The target is a biotin/lipoyl-containing protein from Mesorhizobium, possibly a single domain of it.

Target sequence: MRSTLKMPKVGDAVDEVVINDIQAKIGAKVVEGQTLFVVETDKSQVEIPAPFGGTVVEILIAVGDDVKTGAPTLVLEV

Starting antibody Fv, numbered sequentially along each chain: VH: EVQLVESGGGLVQPGGSLRLSCAASGFTFNDYFIHWVRQAPGKGLEWVASILPYDGSTSYADSVKGRFTISADTSKNTAYLQMNSLRAEDTAVYYCARVHLPDEKEVDISVAALGYWGQGTLVTVSS VL: DIQMTQSPSSLSASVGDRVTITCRASQSVYDYFAWYQQKPGKAPKLLIYSADTLESGVPSRFSGSRSGTDFTLTISSLQPEDFATYYCQQSIEYPWTFGQGTKVEIK

Co-folded model of the target and the binder:
């Protein structure tokens, strides 16, 4: 089954983040809790962890993108 | 299908020890945290400990630090909770649990919630 | 540690009633929040994750919402199988913490 992961809310007043780093690799297995990518807010950098294990099959974001809360980020095969 | 089966509960005297097991099947054991959650008779739920078998990362509730040790044996797909220096307050049903896997095509990353639970095993600490 | 405070601790209701249970987090947990149902002698059952999203197989009469640090579970028309204890839980940080529970009883 494929699951598209949406950008989580990272702050009460934060509706949009900038992608600082993408650690997930297409074809790689990730485990629950593993950092998928790092986002930047006006205050800090936030690591975004995998919510469950799976294999990365698609990455929908790029470093430097402005990404809104709820926007698609990557696809896991679970 | 994902299954979690606890065992090892029983009656033990204060100061005693007991080891609980959580046998897992239907998923890649190394890839997910296993959580222990307990419930004293007539009381609410209390998180106890967690382990990620992949790298051995552990976390413990303050109420059990120094007395309980969580571990995993990846060759047996089994997590363990070693409980030492048991107290009457440790009397509870002990559940092991894992995060759910939503069957939605699009999910928020904040989805981490306990969707898979074992049946529980009763630990009674009484003289 | 993040304290989760549920209200009420118990309630009595009739089949068909609208039931509302609230949970307040002592600090922001955003949508790292879930509701569970537990019947006597059984393990908890996940109802709602990400504050407002129904777990598969959960009836549509259940709904969840968030306003800041206040979370609400609503049962729009209570059914006989809904008499149970309900728990909220935050998952943003360890120690993961649960509310004290809300027991829903037959009036």
């Amino acid at each position: 089954m494929r699951s598209t992961l949406k950008m989580p809310k990272v702050g009460d007043a934060v509706d949009e983040v900038v992608i600082n780093d993408i650690q997930a690799k297409i074809g790689a297995k990730v485990v629950e809790g593993q950092t998928l990518f790092v986002v930047e807010t006006d205050k800090s950098q936030v690591e975004i962890p995998a919510p469950f294990g799976g294999t990365v099959v698609e990455i929908l974001i790029a470093v430097g993108d402005d990404v809104k809360t709820g926007a698609p980020t990557l696809v896991l095969e679970v | 299908e994902v299954q979690l089966v606890e065992s090892g509960g029983g009656l033990v005297q204060p100061g005693g020890s007991l080891r609980l097991s959580c046998a897992a099947s239907g998923f890649t054991f190394n890839d997910y945290f296993i959580h222990w959650v307990r419930q004293a008779p007539g009381k609410g739920l209390e998180w106890v400990a967690s382990i990620l078998p992949y790298d051995g990362s552990t976390s413990y509730a303050d109420s059990v630090k120094g007395r309980f040790t969580i571990s995993a044996d990846t060759s047996k797909n089994t997590a363990y909770l070693q409980m030492n220096s048991l107290r009457a307050e440790d009397t509870a049903v002990y559940y092991c649990a894992r995060v759910h896997l939503p069957d939605e095509k699009e999910v928020d990353i904040s989805v981490a919630a306990l969707g898979y639970w074992g049946q529980g095993t009763l630990v009674t600490v009484s003289s | 540690d993040i304290q989760m405070t549920q209200s009420p601790s118990s309630l009595s209701a009739s089949v068909g009633d609208r039931v509302t249970i609230t949970c307040r987090a002592s600090q922001s947990v955003y949508d790292y929040f879930a509701w569970y149902q537990q019947k006597p002698g059984k393990a908890p059952k996940l109802l709602i994750y990400s504050a407002d999203t129904l777990e598969s197989g959960v009836p549509s009469r259940f709904s969840g919402s968030r306003s800041g640090t206040d979370f609400t579970l609503t049962i729009s028309s209570l059914q006989p199988e809904d008499f149970a204890t309900y728990y909220c839980q935050q998952s943003i940080e360890y120690p993961w913490t649960f509310g004290q529970g809300t027991k829903v009883e037959i009036k």

All structures and binding outcomes here are computed predictions, not measurements.

## Round 1: heavy 32

Problem: What does heavy Y32→K, in CDR-H1, do to the starting design, our first parent?

Solution: Predicted binding is greatly reduced, and the parent stays. The tyrosine rests against target E32, F52 and G53, whereas the lysine variant cannot be placed reliably. A flexible, charged chain probably substitutes poorly for a ring on this surface.

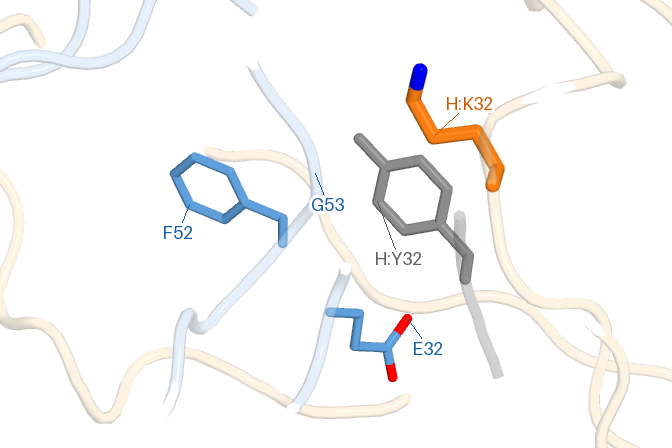
Heavy Y32→K near target E32, F52 and G53, with the old side chain gray, the new one orange and target residues blue. Each close-up shows one of several predicted models, with close polar atoms joined by dashes; the discussion ignores those that don't recur across predictions.

## Round 2: heavy 30 and 52

Problem: How does heavy N30→I + L52→Y, spanning CDR-H1 and CDR-H2, fare?

Solution: It ranks far worse and is dropped. Heavy N30 has no lasting target contact, and heavy L52 only grazes target V31 and E32. The variant has no dependable pose, so contacts do not explain the loss.

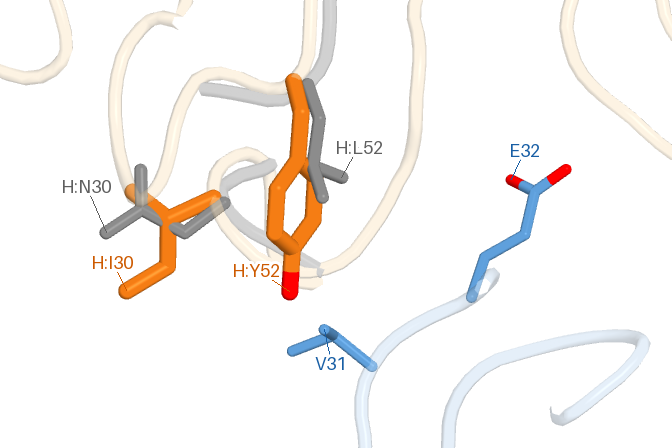
Heavy N30→I + L52→Y, overlaid on the parent's pose, with target V31 and E32.

## Round 3: heavy 28 and 99

Problem: What follows from heavy T28→L + V99→Y, in CDR-H1 and CDR-H3?

Solution: Computed binding goes down sharply, so neither change is kept. Heavy T28 brushes target K29, and heavy V99 sits against target E32. Tyrosine may crowd that glutamate, but the variant's placement is uncertain and either change could be responsible.

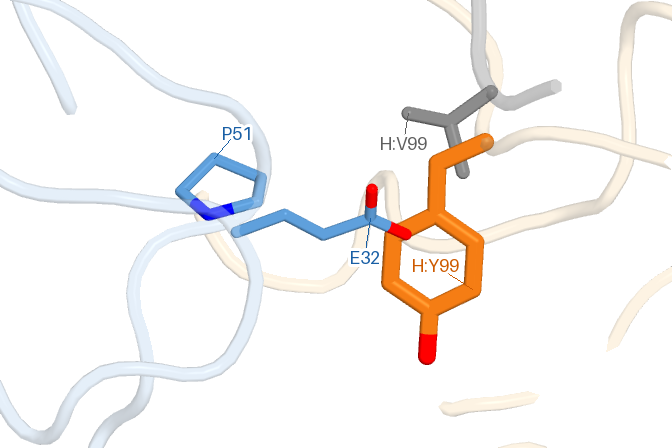
Heavy V99→Y with target E32 and P51.

## Round 4: heavy 33 and 108

Problem: What is the effect of heavy F33→D + D108→W, in CDR-H1 and CDR-H3?

Solution: Predicted affinity decreases greatly, and the parent stands. Heavy F33 lies against target E32 and hydrogen-bonds to it through the backbone, while heavy D108 skims target K6, M7 and P8. No reliable pose emerges. Aspartate beside the glutamate could be repulsive, though the pair does not isolate this.

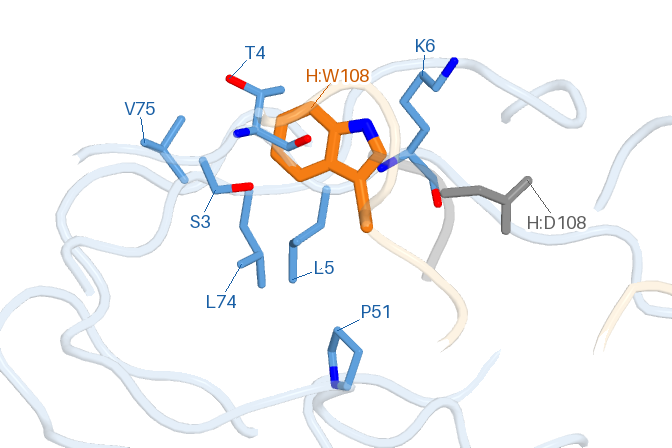
Heavy D108→W, overlaid on the parent's pose, with target residues including T4, L5, K6 and P51.

## Round 5: heavy 31 and 103

Problem: Where does heavy D31→Y + D103→F, in CDR-H1 and CDR-H3, rank?

Solution: It ranks far worse and is discarded. Heavy D31 forms a salt bridge with target K29, touches target V31 and pairs its backbone with target E32. Heavy D103 hardly reaches target M1. The variant's pose is unresolved, but tyrosine cannot supply that salt bridge, which may contribute.

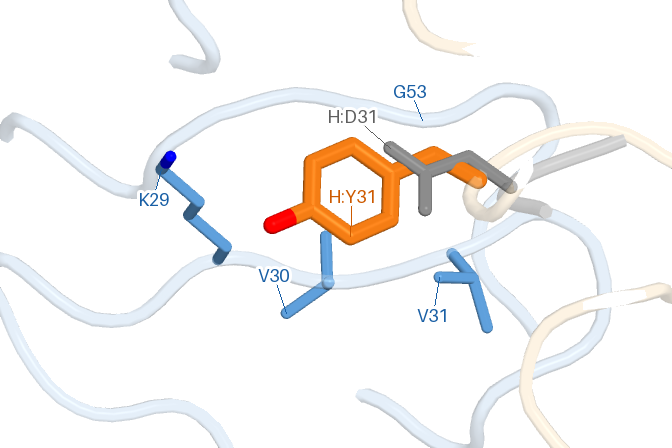
Heavy D31→Y with target K29, V30, V31 and G53.

## Round 6: heavy 33

Problem: What happens with heavy F33→P alone?

Solution: Computed binding goes down steeply, leaving the parent in place. No trustworthy pose remains. Proline lacks both the aromatic ring and a backbone NH, so it plausibly disrupts the packing and hydrogen bond with target E32.

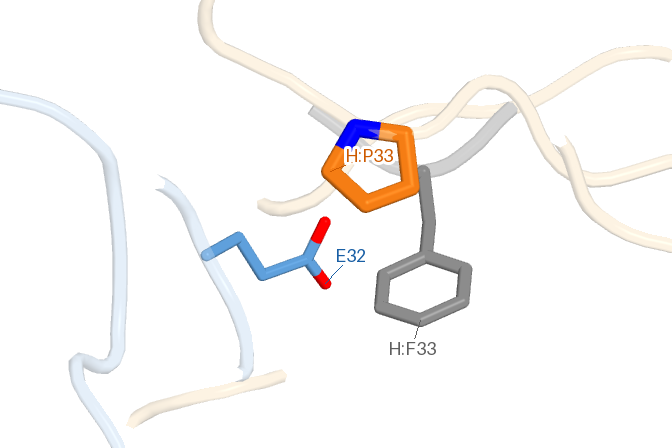
Heavy F33→P with target E32.

## Round 7: heavy 35 and 104

Problem: How does heavy H35→R + E104→D, in CDR-H1 and CDR-H3, compare with the parent?

Solution: Predicted binding is greatly improved, and this becomes the parent. Histidine only grazes target E32, while the longer, positive arginine forms a salt bridge with it. Heavy 104 skims target S3 with either acid. Elsewhere, heavy D31 gains packing against target K29, while heavy Y32 loses it against target E32 and heavy V107 against target F52. The new salt bridge is the likeliest cause, though untested alone.

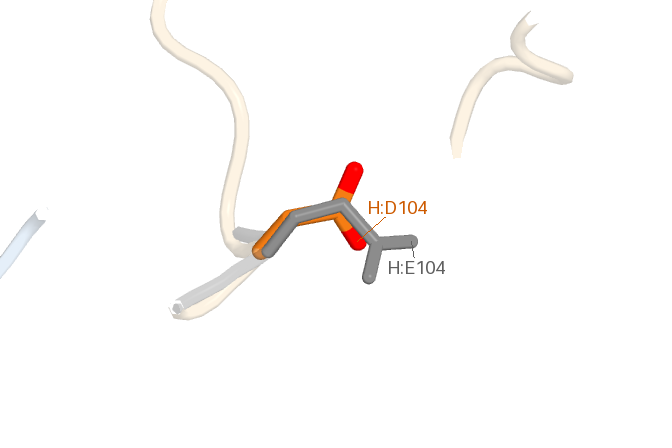
Heavy E104→D, with no target residue near enough to draw.

## Round 8: heavy 101

Problem: What does heavy L101→I, in CDR-H3, do?

Solution: Predicted affinity increases, and the change carries forward. Both side chains nestle against hydrophobic target F52 and V78, so the contacts do not explain the gain. Isoleucine's earlier branch point may fit better or steady the loop.

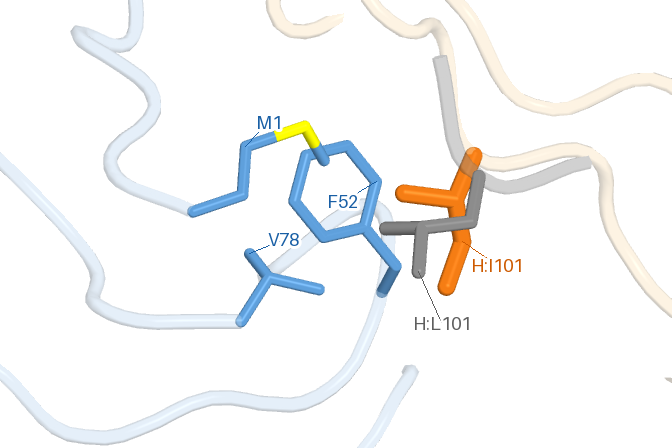
Heavy L101→I with target M1, F52 and V78.

## Round 9: heavy 31

Problem: How does heavy D31→N fare?

Solution: Computed binding goes down, so aspartate stays. Asparagine keeps the contact with target V31 and the backbone bond to target E32, but loses the salt bridge and packing with target K29. Since the two side chains are similar in shape, the negative charge appears to matter.

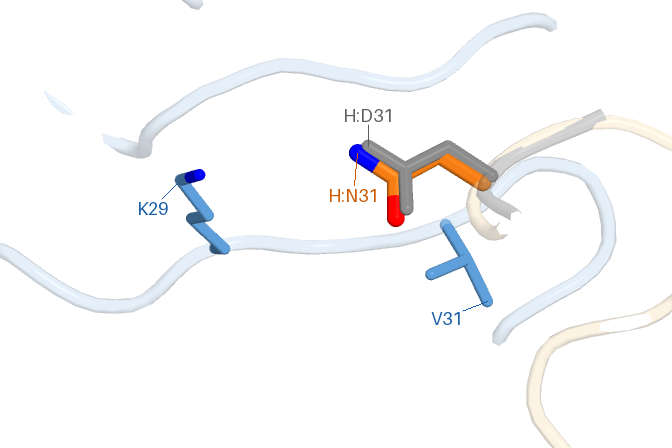
Heavy D31→N with target K29 and V31.

## Round 10: heavy 111 and light 30

Problem: What results from heavy V111→P + light Y30→R, in CDR-H3 and CDR-L1?

Solution: The variant ranks far worse and is set aside. Valine covers target P51 and F52, whereas proline makes no steady contact. Light Y30 lies along the target loop from K9 to D12, but arginine holds only V10, through packing and a hydrogen bond to its backbone. Either loss of coverage could matter.

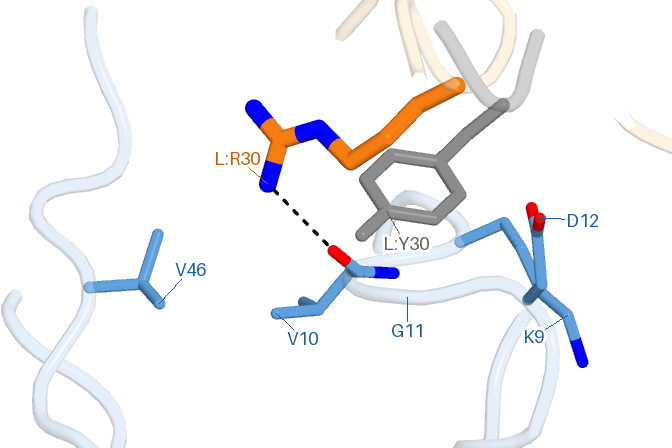
Light Y30→R with target K9, V10, G11, D12 and V46.

## Round 11: heavy 99 and light 30

Problem: What does heavy V99→R + light Y30→F do?

Solution: Predicted binding is much reduced, and the parent is retained. Arginine keeps valine's packing on target E32, adds a salt bridge to it, and touches target P51 and hydrogen-bonds to its backbone. Phenylalanine keeps target V10, G11 and D12 but loses K9. Heavy I101 also leaves target V78, and light S28 loses its hydrogen bond to target D12. The new contacts may come at the expense of the wider fit.

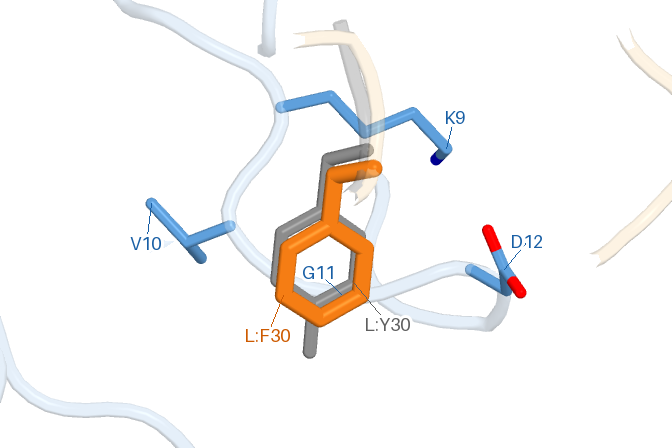
Light Y30→F with target K9, V10, G11 and D12.

## Round 12: heavy 108 and 109

Problem: What is the outcome of heavy D108→W + I109→M, both in CDR-H3?

Solution: Computed binding goes up, making this the parent. Where aspartate skims target K6, M7 and P8, tryptophan packs against them and reaches target T69 and G70. Methionine keeps isoleucine's contacts with target L5, K6, P8, F37 and I48, including the backbone bond to K6, but loses P51. Light Y32 now meets target P8. The broad indole ring may drive the gain, although neither change is isolated. Its success here also points suspicion at heavy F33→D in round 4.

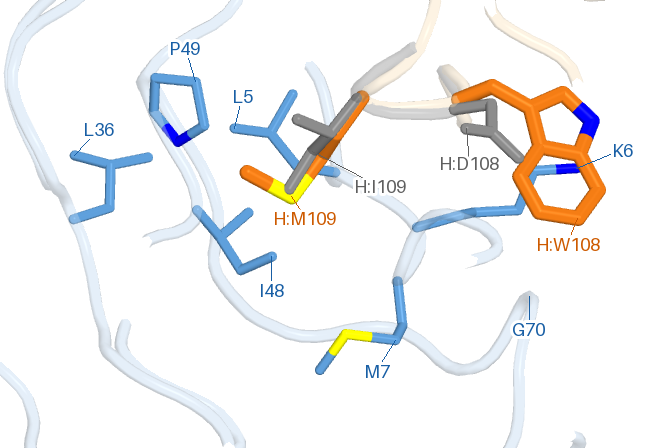
Heavy D108→W + I109→M with target residues including L5, K6, M7, I48 and G70.

## Round 13: heavy 32 and 101

Problem: How does heavy Y32→K + I101→T compare?

Solution: Predicted affinity decreases, and both changes are dropped. Tyrosine packs against target F52 and G53 and hydrogen-bonds to the G53 backbone, while lysine only brushes target E32 and G53. The smaller, polar threonine keeps target F52 but loses V78. Heavy D31 loses its salt bridge, and heavy P102 leaves target F52. New contacts, from heavy D31, L52 and D103 to target G53, V31 and M1 respectively, apparently do not compensate.

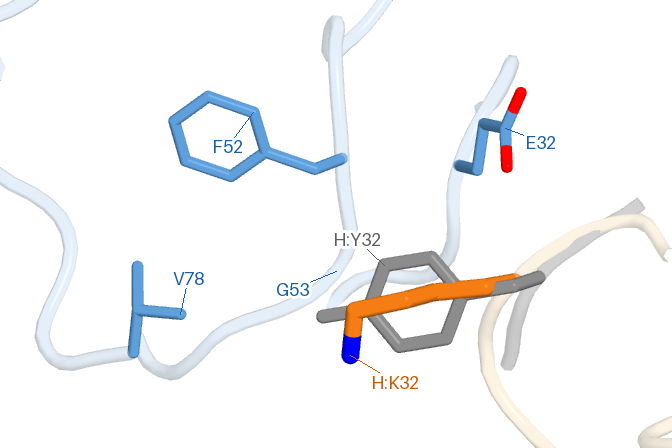
Heavy Y32→K with target E32, F52, G53 and V78.

## Round 14: heavy 99 and light 30

Problem: Where does heavy V99→P + light Y30→R rank?

Solution: It ranks far worse, so the parent holds. The changes replace the valine against target E32 and the tyrosine along target K9 to D12, and no convincing pose results. Proline may distort CDR-H3, or arginine may cover the target loop poorly, as in round 10.

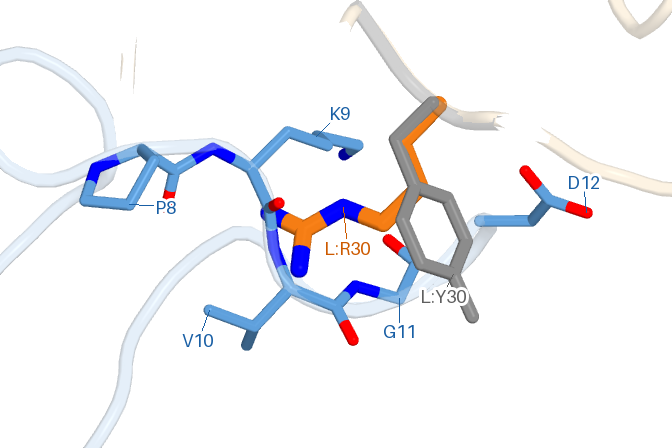
Light Y30→R, overlaid on the parent's pose, with target P8 through D12.

## Round 15: heavy 31 and 107

Problem: What comes of heavy D31→W + V107→Y, in CDR-H1 and CDR-H3?

Solution: Predicted binding is greatly reduced, and neither change is kept. Tryptophan adds packing on target G53 and G54 but gives up the salt bridge to target K29. Tyrosine keeps valine's contact with target F52 and adds target S3 and L5. Both positions retain their backbone bonds, while light Y32 loses target P8. Added bulk seems not to repay the lost charge, though the tyrosine could also be responsible.

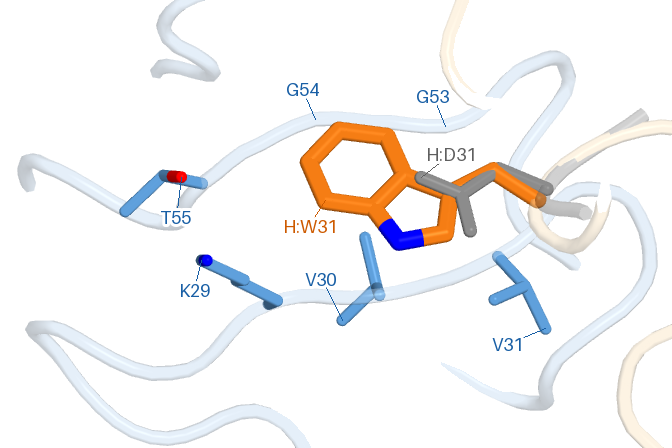
Heavy D31→W with target residues including K29, V31, G53 and G54.

## What the target wants

The best design is the parent from round 12, carrying heavy H35→R + L101→I + E104→D + D108→W + I109→M. It ranks far better than the start, and its interface is predicted with confidence.

Final sequence: VH: EVQLVESGGGLVQPGGSLRLSCAASGFTFNDYFIRWVRQAPGKGLEWVASILPYDGSTSYADSVKGRFTISADTSKNTAYLQMNSLRAEDTAVYYCARVHIPDDKEVWMSVAALGYWGQGTLVTVSS VL: DIQMTQSPSSLSASVGDRVTITCRASQSVYDYFAWYQQKPGKAPKLLIYSADTLESGVPSRFSGSRSGTDFTLTISSLQPEDFATYYCQQSIEYPWTFGQGTKVEIK

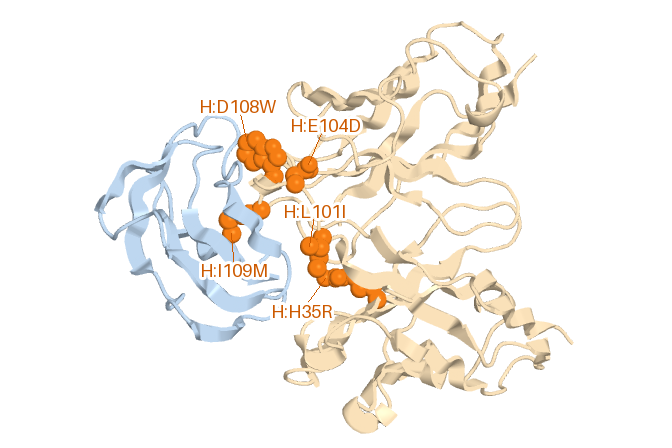
The final complex, with the target pale blue, the binder pale orange and side chains that differ from the start as orange spheres.

The predictions favor complementary charges at specific sites: aspartate at heavy 31 for target K29, and arginine at heavy 35 for target E32, which heavy F33 and V99 also flank. Around target F52, they favor aromatic heavy Y32 and nonpolar heavy I101, P102 and V111.

Heavy K105, V107 and M109 bond to the backbone of the target strand from T4 to K6. Here the favored design has a hydrophobic chain at heavy 109 reaching target L5, F37 and I48, and a broad ring at heavy 108 over target K6 to P8. Light Y30 covers the adjoining loop, with light S28 and framework R66 holding target D12.

The predictions disfavor neutralizing heavy 31, lysine at heavy 32 and proline at heavy 33. Every variant replacing heavy F33, heavy V99 or light Y30 also ranks far worse, though mostly alongside a second change. Extra contacts are favored only with caution, since variants that gain them while losing established ones can still rank worse.